Mutating a minibinder against a response regulator receiver and ANTAR domain protein

The target was a response regulator receiver and ANTAR domain protein from Alphaproteobacteria.

Target sequence: MVGKRRVLVIEDEYLTAMDLTETLEELGFDVCGIARTEDEAVEVAALEHPDLITADVRLLDGDGITAVRRITAASPVPVVYISSSDADLNERAPQAIRVGKPFNAAMISQAIETALRAAPRANR

Starting binder: MFRLVKERDEYRVVLREAPPGEPQRMLYSVKRVGDKVRIRALVEIDGRVFLVKKDVDAPSEDEVDAVVRVNGRPYRFRLDGDEVTLERLPR

Structure prediction before any mutation:
């Protein structure tokens, strides 16, 4: 029971990815990987077997909603989306647990707690 | 060899021209955490990004000389004030 929960961060903007990494480490999580594209996210998830995913909704090459659907179709994992606007999530994943940008540790912590309490379900 | 292109808080983004297979772009942070100096970096090689995490004994956040792993290969991460280098080491 000493191990930290391992988080995959899906985010293509470097500063945001590092802000998230620092925030997650302060909250007691271990960031096991960072992915910038849908294909990278699927590959890293298969290698690292994360306990939790944080995913930016929009990626330069693809999108985080599709990336998460591909990952969770094979293995359910709790997910928190990071978004600067709700439009895509309201349309494509209205039940998604989300955090707006800009974020802080309290917002991330609350969203993760909610995600861990709710059993992860890909596609409903 | 790296050129600084952005700096915010403790993060710096640097880039350089480099041959394929070698680091072209890096975002890094070096800060004291407890009695260690913590290195965190995102190293871009040929469009792929690799997270680097290393905690070391170092005299300060401004003077670091450490071996890190990037995509399974050893590199020497060196920071001396504003100058940062990342050089591939022999195996």
């Amino acid at each position: 029971m000493v191990g930290k929960r391992r988080v995959l961060v899906i985010e293509d903007e470097y500063l945001t990815a590092m802000d998230l990494t620092e925030t997650l480490e302060e909250l007691g999580f271990d960031v096991c990987g960072i992915a910038r594209t849908e294909d990278e996210a699927v590959e890293v998830a298969a290698l690292e077997h994360p306990d939790l995913i944080t995913a930016d909704v929009r990626l330069l090459d693809g999108d985080g909603i599709t990336a998460v659907r591909r990952i969770t179709a094979a293995s359910p994992v709790p997910v928190v989306y990071i978004s600067s606007s709700d439009a895509d999530l309201n349309e494509r994943a209205p039940q998604a647990i989300r955090v707006g940008k800009p974020f802080n540790a309290a917002m991330i912590s609350q969203a993760i707690e909610t995600a861990l309490r709710a059993a992860p379900r890909a596609n409903r | 060899m790296f050129r600084l292109v952005k700096e915010r808080d403790e993060y710096r983004v640097v880039l350089r021209e480099a041959p394929p297979g070698e680091p072209q772009r890096m975002l890094y942070s070096v800060k004291r955490v407890g009695d260690k100096v913590r290195i965190r970096a995102l190293v871009e090689i040929d469009g792929r990004v690799f997270l680097v995490k290393k905690d070391v004994d170092a005299p300060s956040e401004d003077e670091v000389d450490a071996v890190v792993r990037v995509n399974g290969r050893p590199y020497r991460f060196r920071l001396d004030g504003d100058e940062v280098t990342l050089e591939r080491l022999p195996r």

All structures and effects on binding here were computed, not measured, and reflect how a structure prediction model judged the interface.

The first mutant, R8→K in the binder's first strand, was predicted to be a roughly neutral change. Arginine had rested against target L15 and formed a salt bridge with target D19. Lysine kept the L15 contact but lost the bridge, while the backbone of binder G47 gained a hydrogen bond to target R36. Either the bridge mattered little or the new bond made up for it. The starting binder remained the best design so far.

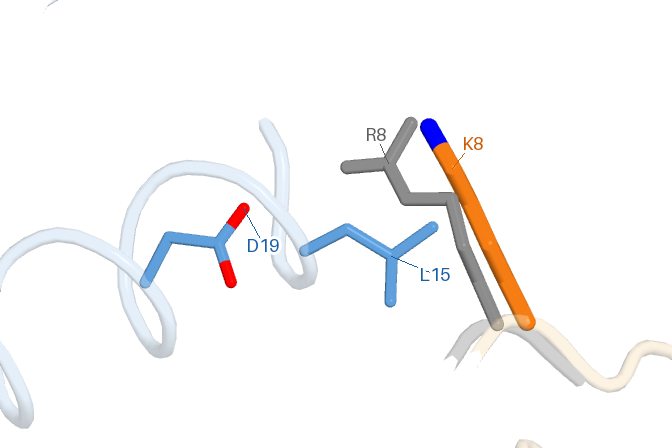
Binder R8→K near target L15 and D19, with the old side chain in gray, the new one in orange and target residues in blue. Throughout, dashed lines are the polar contacts of just the one model drawn; the discussion ignores those that don't recur across predictions.

Mutant L27→A showed enhanced predicted binding. Leucine, in strand 3, had touched target Y14, L15 and M18, whereas alanine reached only Y14. Elsewhere, binder V13 settled against target L15 and the G47 backbone bonded to target R36, although binder R8 lost its bridge to target D19 and binder Y11 its bond to the target M18 backbone. A smaller side chain may have let the sheet seat better against the target helix. L27→A was carried forward.

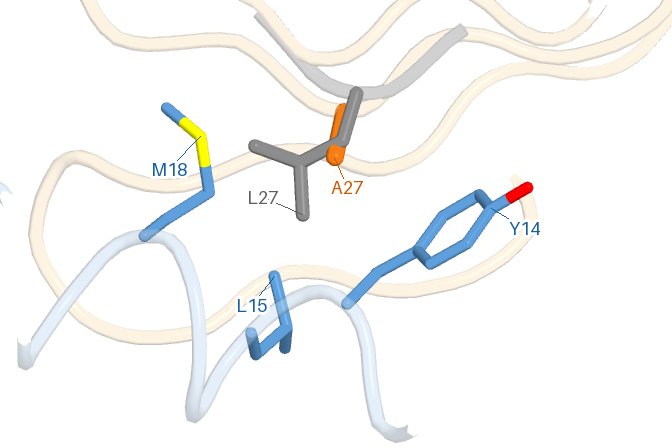
Binder L27→A with target Y14, L15 and M18.

With Y28→F, affinity was expected to stay put. Both rings only grazed target M18 from strand 3, so the tyrosine hydroxyl seemed dispensable. Binder R8 regained its bridge to target D19 without evident benefit, and the mutation was not kept.

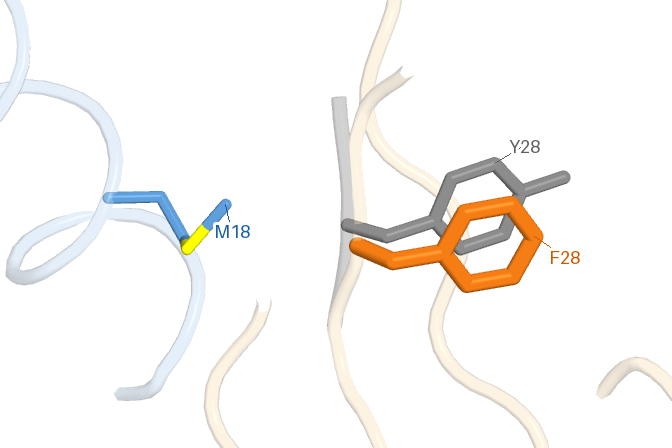
Binder Y28→F beside target M18.

Where T85→S was made, modelled affinity was preserved. Neither side chain made lasting contact with the target from this position in strand 8, which probably explains why removing a methyl group mattered so little. Threonine stayed.

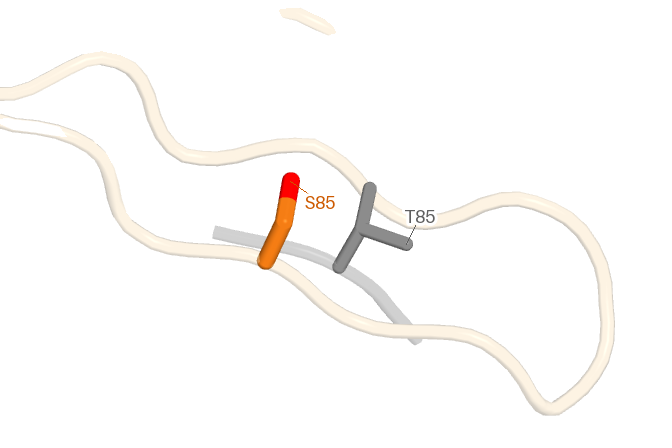
Binder T85→S, with no target residue near enough to be drawn.

The predicted grip of the R25→N mutant loosened. Both residues lay against target Y14 from strand 3, so the contacts alone did not explain the drop. Arginine's long chain and flat, charged tip may cover an aromatic ring better than a short amide can. R25 was retained.

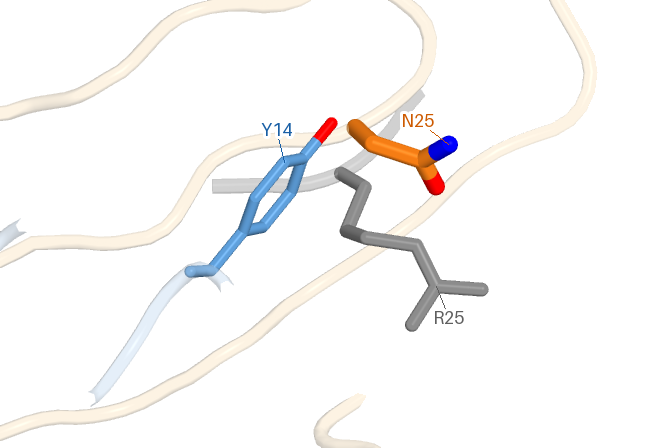
Binder R25→N next to target Y14.

The computed outcome of R38→K together with G47→W was a large loss of binding. Binder R38, in strand 4, had formed a salt bridge with target E25, and loop residue G47 had bonded to target R36 through its backbone. The mutant could not be placed reliably on the target, leaving no new contacts to interpret. Tryptophan might have distorted a loop shaped around glycine, but neither mutation was tested alone. Both were discarded.

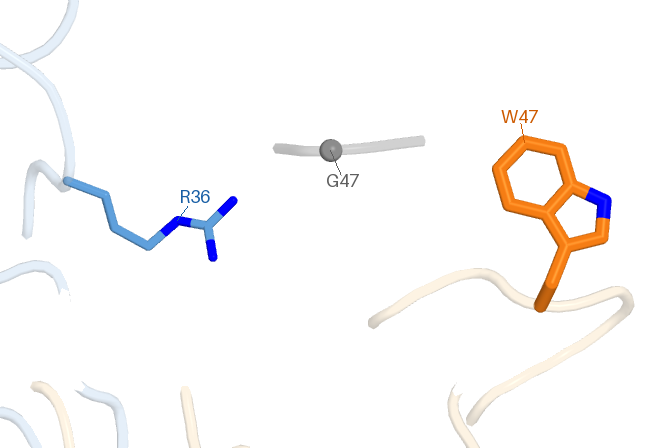
Binder G47→W near target R36, with the mutant laid onto the earlier design's pose.

L51→H came out as probably neutral for predicted binding. In strand 5, leucine had leaned on target V31, and histidine instead met target T21 and I34. Binder L42 picked up target A17, while binder K53 lost its hydrogen bond to the target V31 backbone. The exchange looked about even, and leucine stayed.

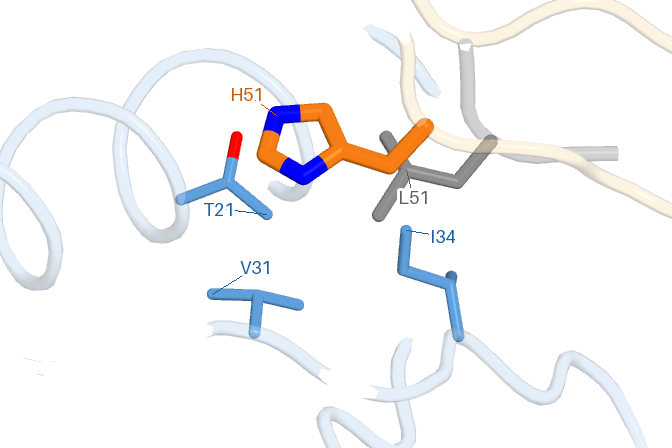
Binder L51→H among target T21, V31 and I34.

Mutant L51→E had greatly diminished predicted binding. The contact with target V31 gave way to a carboxylate close to target E25, and binder K53 lost both its salt bridge to target D30 and its bond to the V31 backbone. New contacts from binder R8, R40 and L42 did not compensate. Since histidine had been tolerated here, charge repulsion was a likelier cause than simply losing leucine. The mutation was dropped.

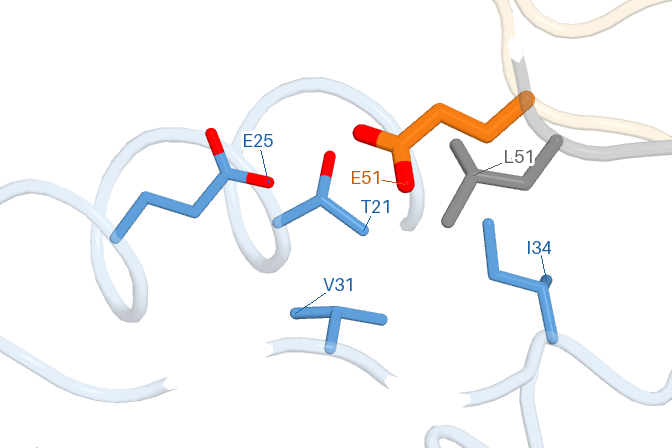
Binder L51→E with target T21, E25, V31 and I34.

With R25→Q and K53→R together, affinity was predicted to decrease sharply. Glutamine hydrogen-bonded to target Y14 where arginine had lain against it. In strand 5, the new arginine went to target E25, giving up lysine's links to target D30 and V31. Around target E22, binder Y11 and K31 lost their bonds and binder R40 formed a salt bridge instead. These conservative-looking swaps thus rearranged a wider polar network, though their separate effects were unknown. Neither was kept.

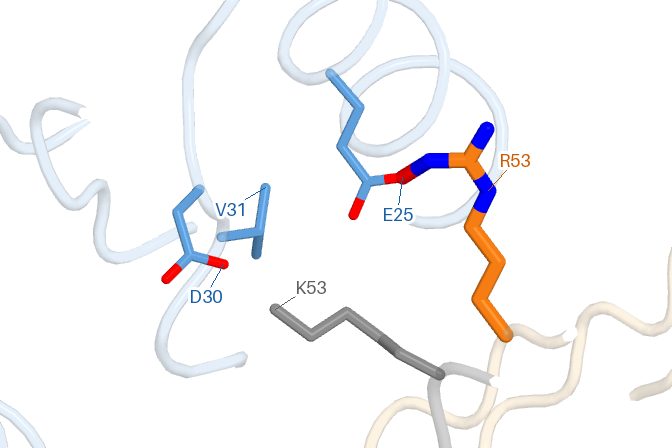
Binder K53→R with target E25, D30 and V31.

Where Y28→W was made, modelled affinity fell steeply. Tryptophan only brushed target M18, as tyrosine had, but binder K6 and R8 both came away from target L15, while binder L51 and K53 gained contacts with target T21 and E25, respectively. Given that phenylalanine had been tolerated, the larger indole may have disturbed the binder's own packing and shifted its seating. Y28 stayed.

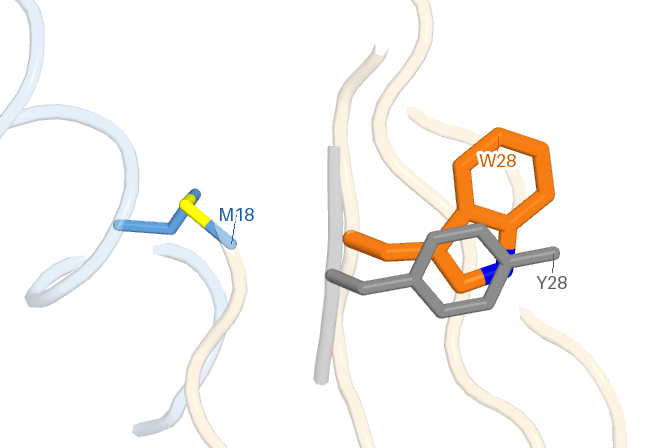
Binder Y28→W beside target M18.

The grip of the mutant combining Y11→R and A41→M was computed to loosen. Binder Y11, in strand 2, had spread across target L15, M18 and D19 and hydrogen-bonded to target E22. Arginine offered only a salt bridge to E22, and binder K6 and R8 again lost target L15. In strand 4, methionine hardly reached target M18, just like alanine. Losing the aromatic cover was a plausible cause, but the methionine could not be ruled out. The pair was rejected.

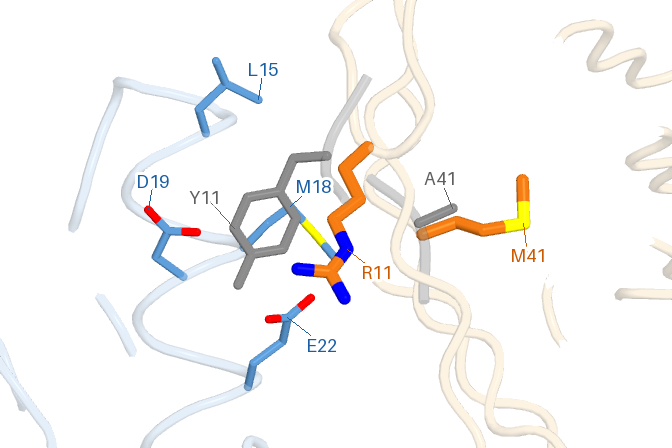
Binder Y11→R and A41→M with target L15, M18, D19 and E22.

The predicted outcome of G47→D with F50→Y was an improvement in binding. Aspartate kept the loop's backbone bond to target R36, and neither ring at position 50, in strand 5, had a persistent target contact, so the contacts left the gain unexplained. A negative charge near R36 or a steadier loop and strand might have helped, but neither mutation could be credited alone. Both joined L27→A in the best design so far.

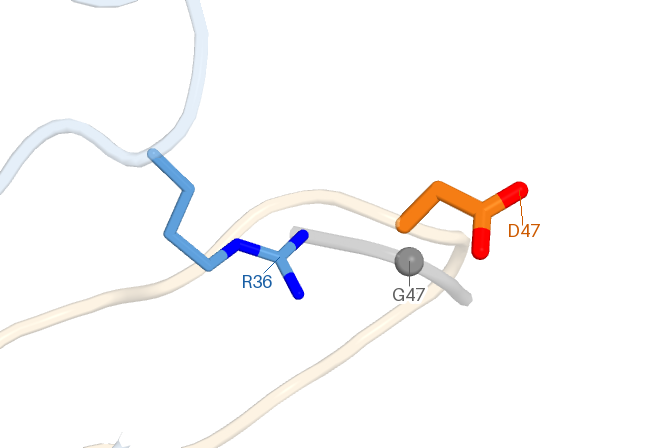
Binder G47→D near target R36.

R8→K, tried on this new background, was again predicted to be about neutral. Arginine had rested on target L15, which lysine only skimmed. That thinner contact apparently cost little, and arginine stayed.

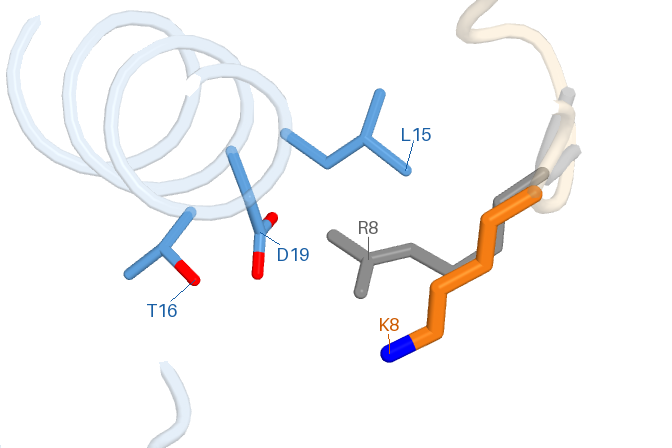
Binder R8→K with target L15, T16 and D19.

Mutant V13→E showed enhanced binding in the prediction. Valine, in strand 2, had touched target L15. Glutamate lay against target Y14 and close to target E13, a pairing of like charges that would normally be unfavorable. However, binder R8 gained a salt bridge to target E13 and a hydrogen bond to target T16, while binder R38 lost its bridge to target E25. The new glutamate may have helped position R8, whose positive charge could in turn offset the repulsion. V13→E was carried forward.

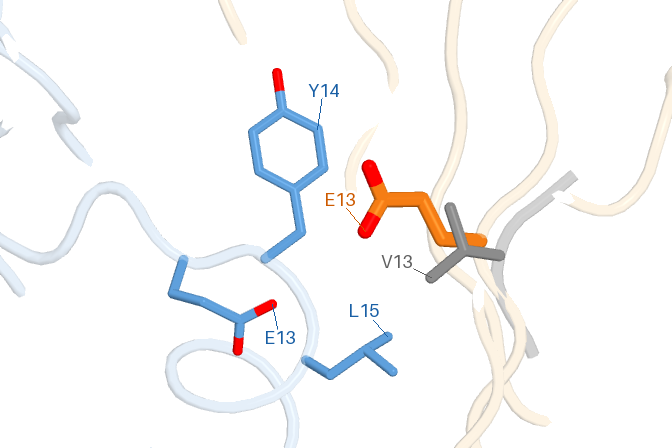
Binder V13→E with target E13, Y14 and L15.

With A41→V, affinity was expected to hold steady. Valine, like alanine, made only glancing contact with target M18. Binder E13 gained target L15 and binder L51 gained target I34, but binder L42 lost target M18. These shifts seemed to cancel, and alanine was retained.

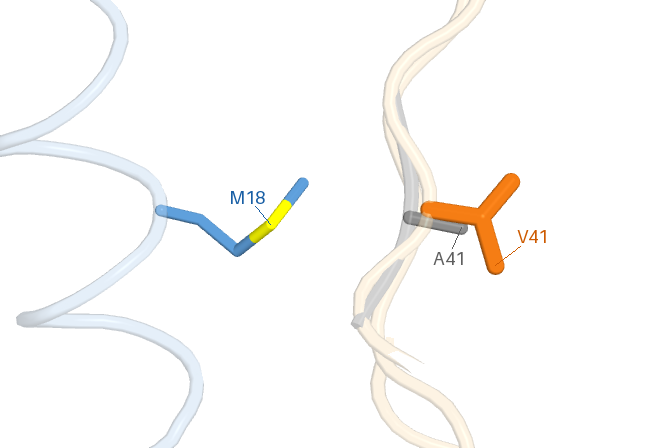
Binder A41→V beside target M18.

Where R8→L was made, predicted affinity dropped. By now binder R8 formed a salt bridge with target E13, hydrogen-bonded to target T16 and the L15 backbone, and rested on L15 itself. Leucine kept only the nonpolar L15 contact. The two E13 residues were no longer close, yet that relief did not rescue the mutant, suggesting that arginine's polar bonds mattered in this background. R8 stayed.

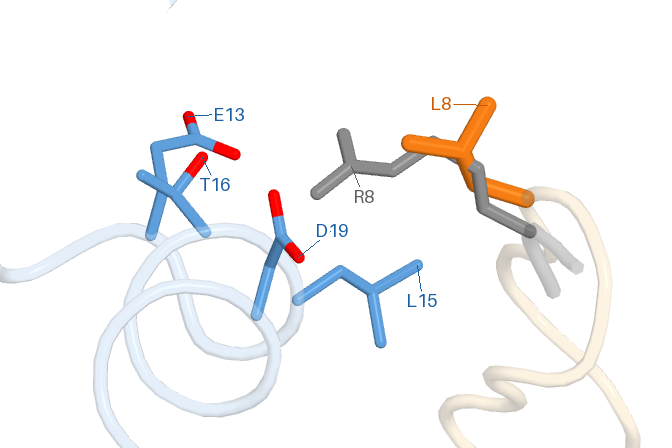
Binder R8→L with target E13, L15, T16 and D19.

The modelled grip of the R48→K mutant neither tightened nor loosened. Either residue bridged from strand 5 to target E43, so a positive charge on a long chain seemed sufficient. Binder R38 regained target E25 and binder V49 lost target Y14. The mutation was not adopted.

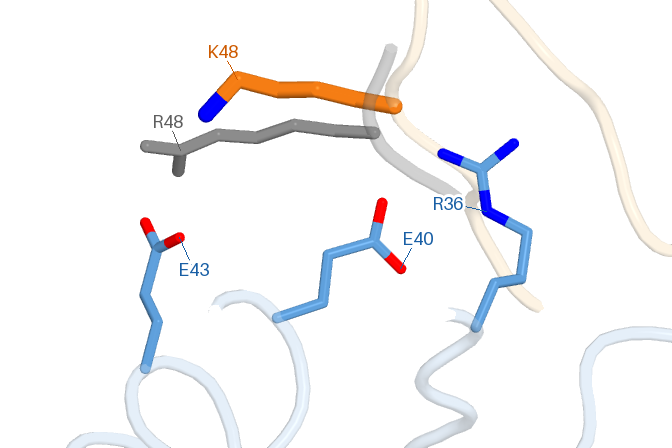
Binder R48→K with target R36, E40 and E43.

The computed outcome of E44→H was a loss of binding. From strand 4, glutamate had hydrogen-bonded to target Y14 and formed a salt bridge with target R36. Histidine still bonded to Y14 and also lay against it, but the bridge was gone. That charge pair was probably worth more than the added packing, including new contacts from binder K31 and L51. E44 was retained.

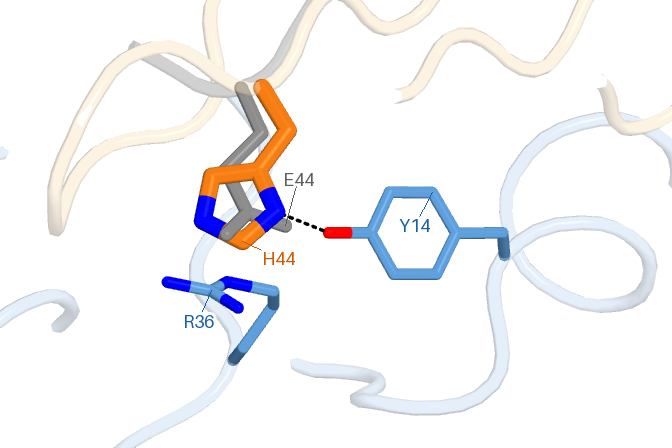
Binder E44→H with target Y14 and R36.

E7→G combined with E13→V gave what was predicted to be a worse binder. Binder E7, in strand 1, had only grazed target L15, and glycine had no lasting contact. The restored valine touched target Y14 and L15, but binder R8 lost its bonds to target E13, T16 and the L15 backbone. This fitted the idea that binder E13 supported R8, although glycine could also have destabilized the strand. Neither mutation was kept.

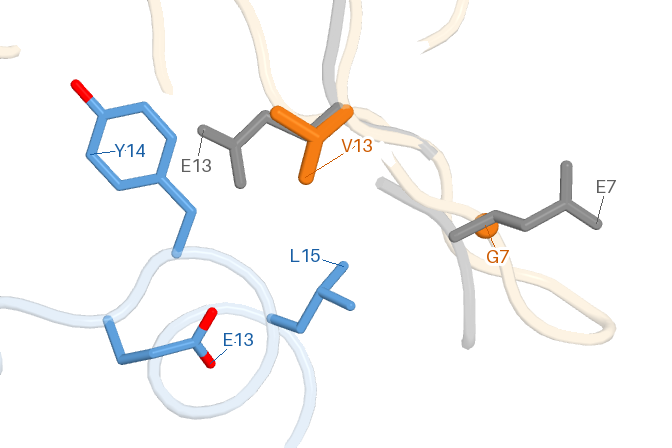
Binder E13→V and E7→G with target E13, Y14 and L15.

The best design overall carried V13→E, L27→A, G47→D and F50→Y. It was predicted to bind far better than the starting binder, and its interface was modelled with confidence.

Final binder: MFRLVKERDEYREVLREAPPGEPQRMAYSVKRVGDKVRIRALVEIDDRVYLVKKDVDAPSEDEVDAVVRVNGRPYRFRLDGDEVTLERLPR

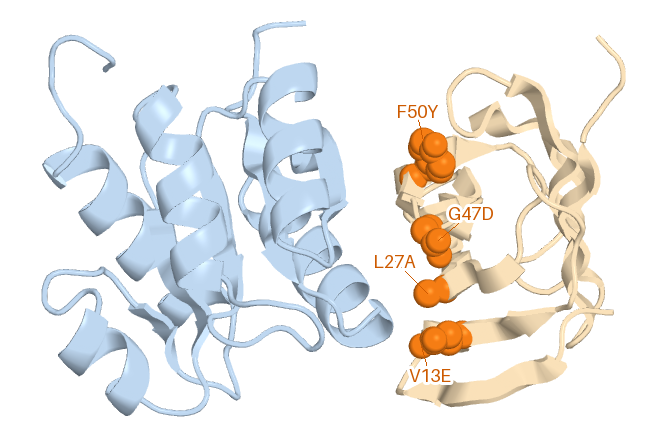
The final complex, with the target in pale blue, the binder in pale orange and side chains that differ from the start as orange spheres.

The predictions favored a sheet that covered target Y14, L15 and M18 without crowding them. On the binder, that meant tyrosine at 11, a small alanine at 27 and a long arginine at 25, supported by nonpolar L42 and V49, which were never varied. Around this patch, they favored binder R8 reaching target E13 and T16, with glutamate at binder position 13, and binder E44 pairing with target R36. Binder D47 and Y50 were favored as a pair. Positive side chains at binder positions 31, 40, 48 and 53 met target E22, E25, E43 and D30, with lysine serving as well as arginine at 48.

The single changes to avoid in the binder, by these predictions, were an acid at 51 near target E25 (leucine or histidine suited that spot), tryptophan at 28, asparagine at 25, leucine at 8 and histidine at 44. R38→K with G47→W, R25→Q with K53→R, Y11→R with A41→M, and E7→G with E13→V were disfavored as combinations.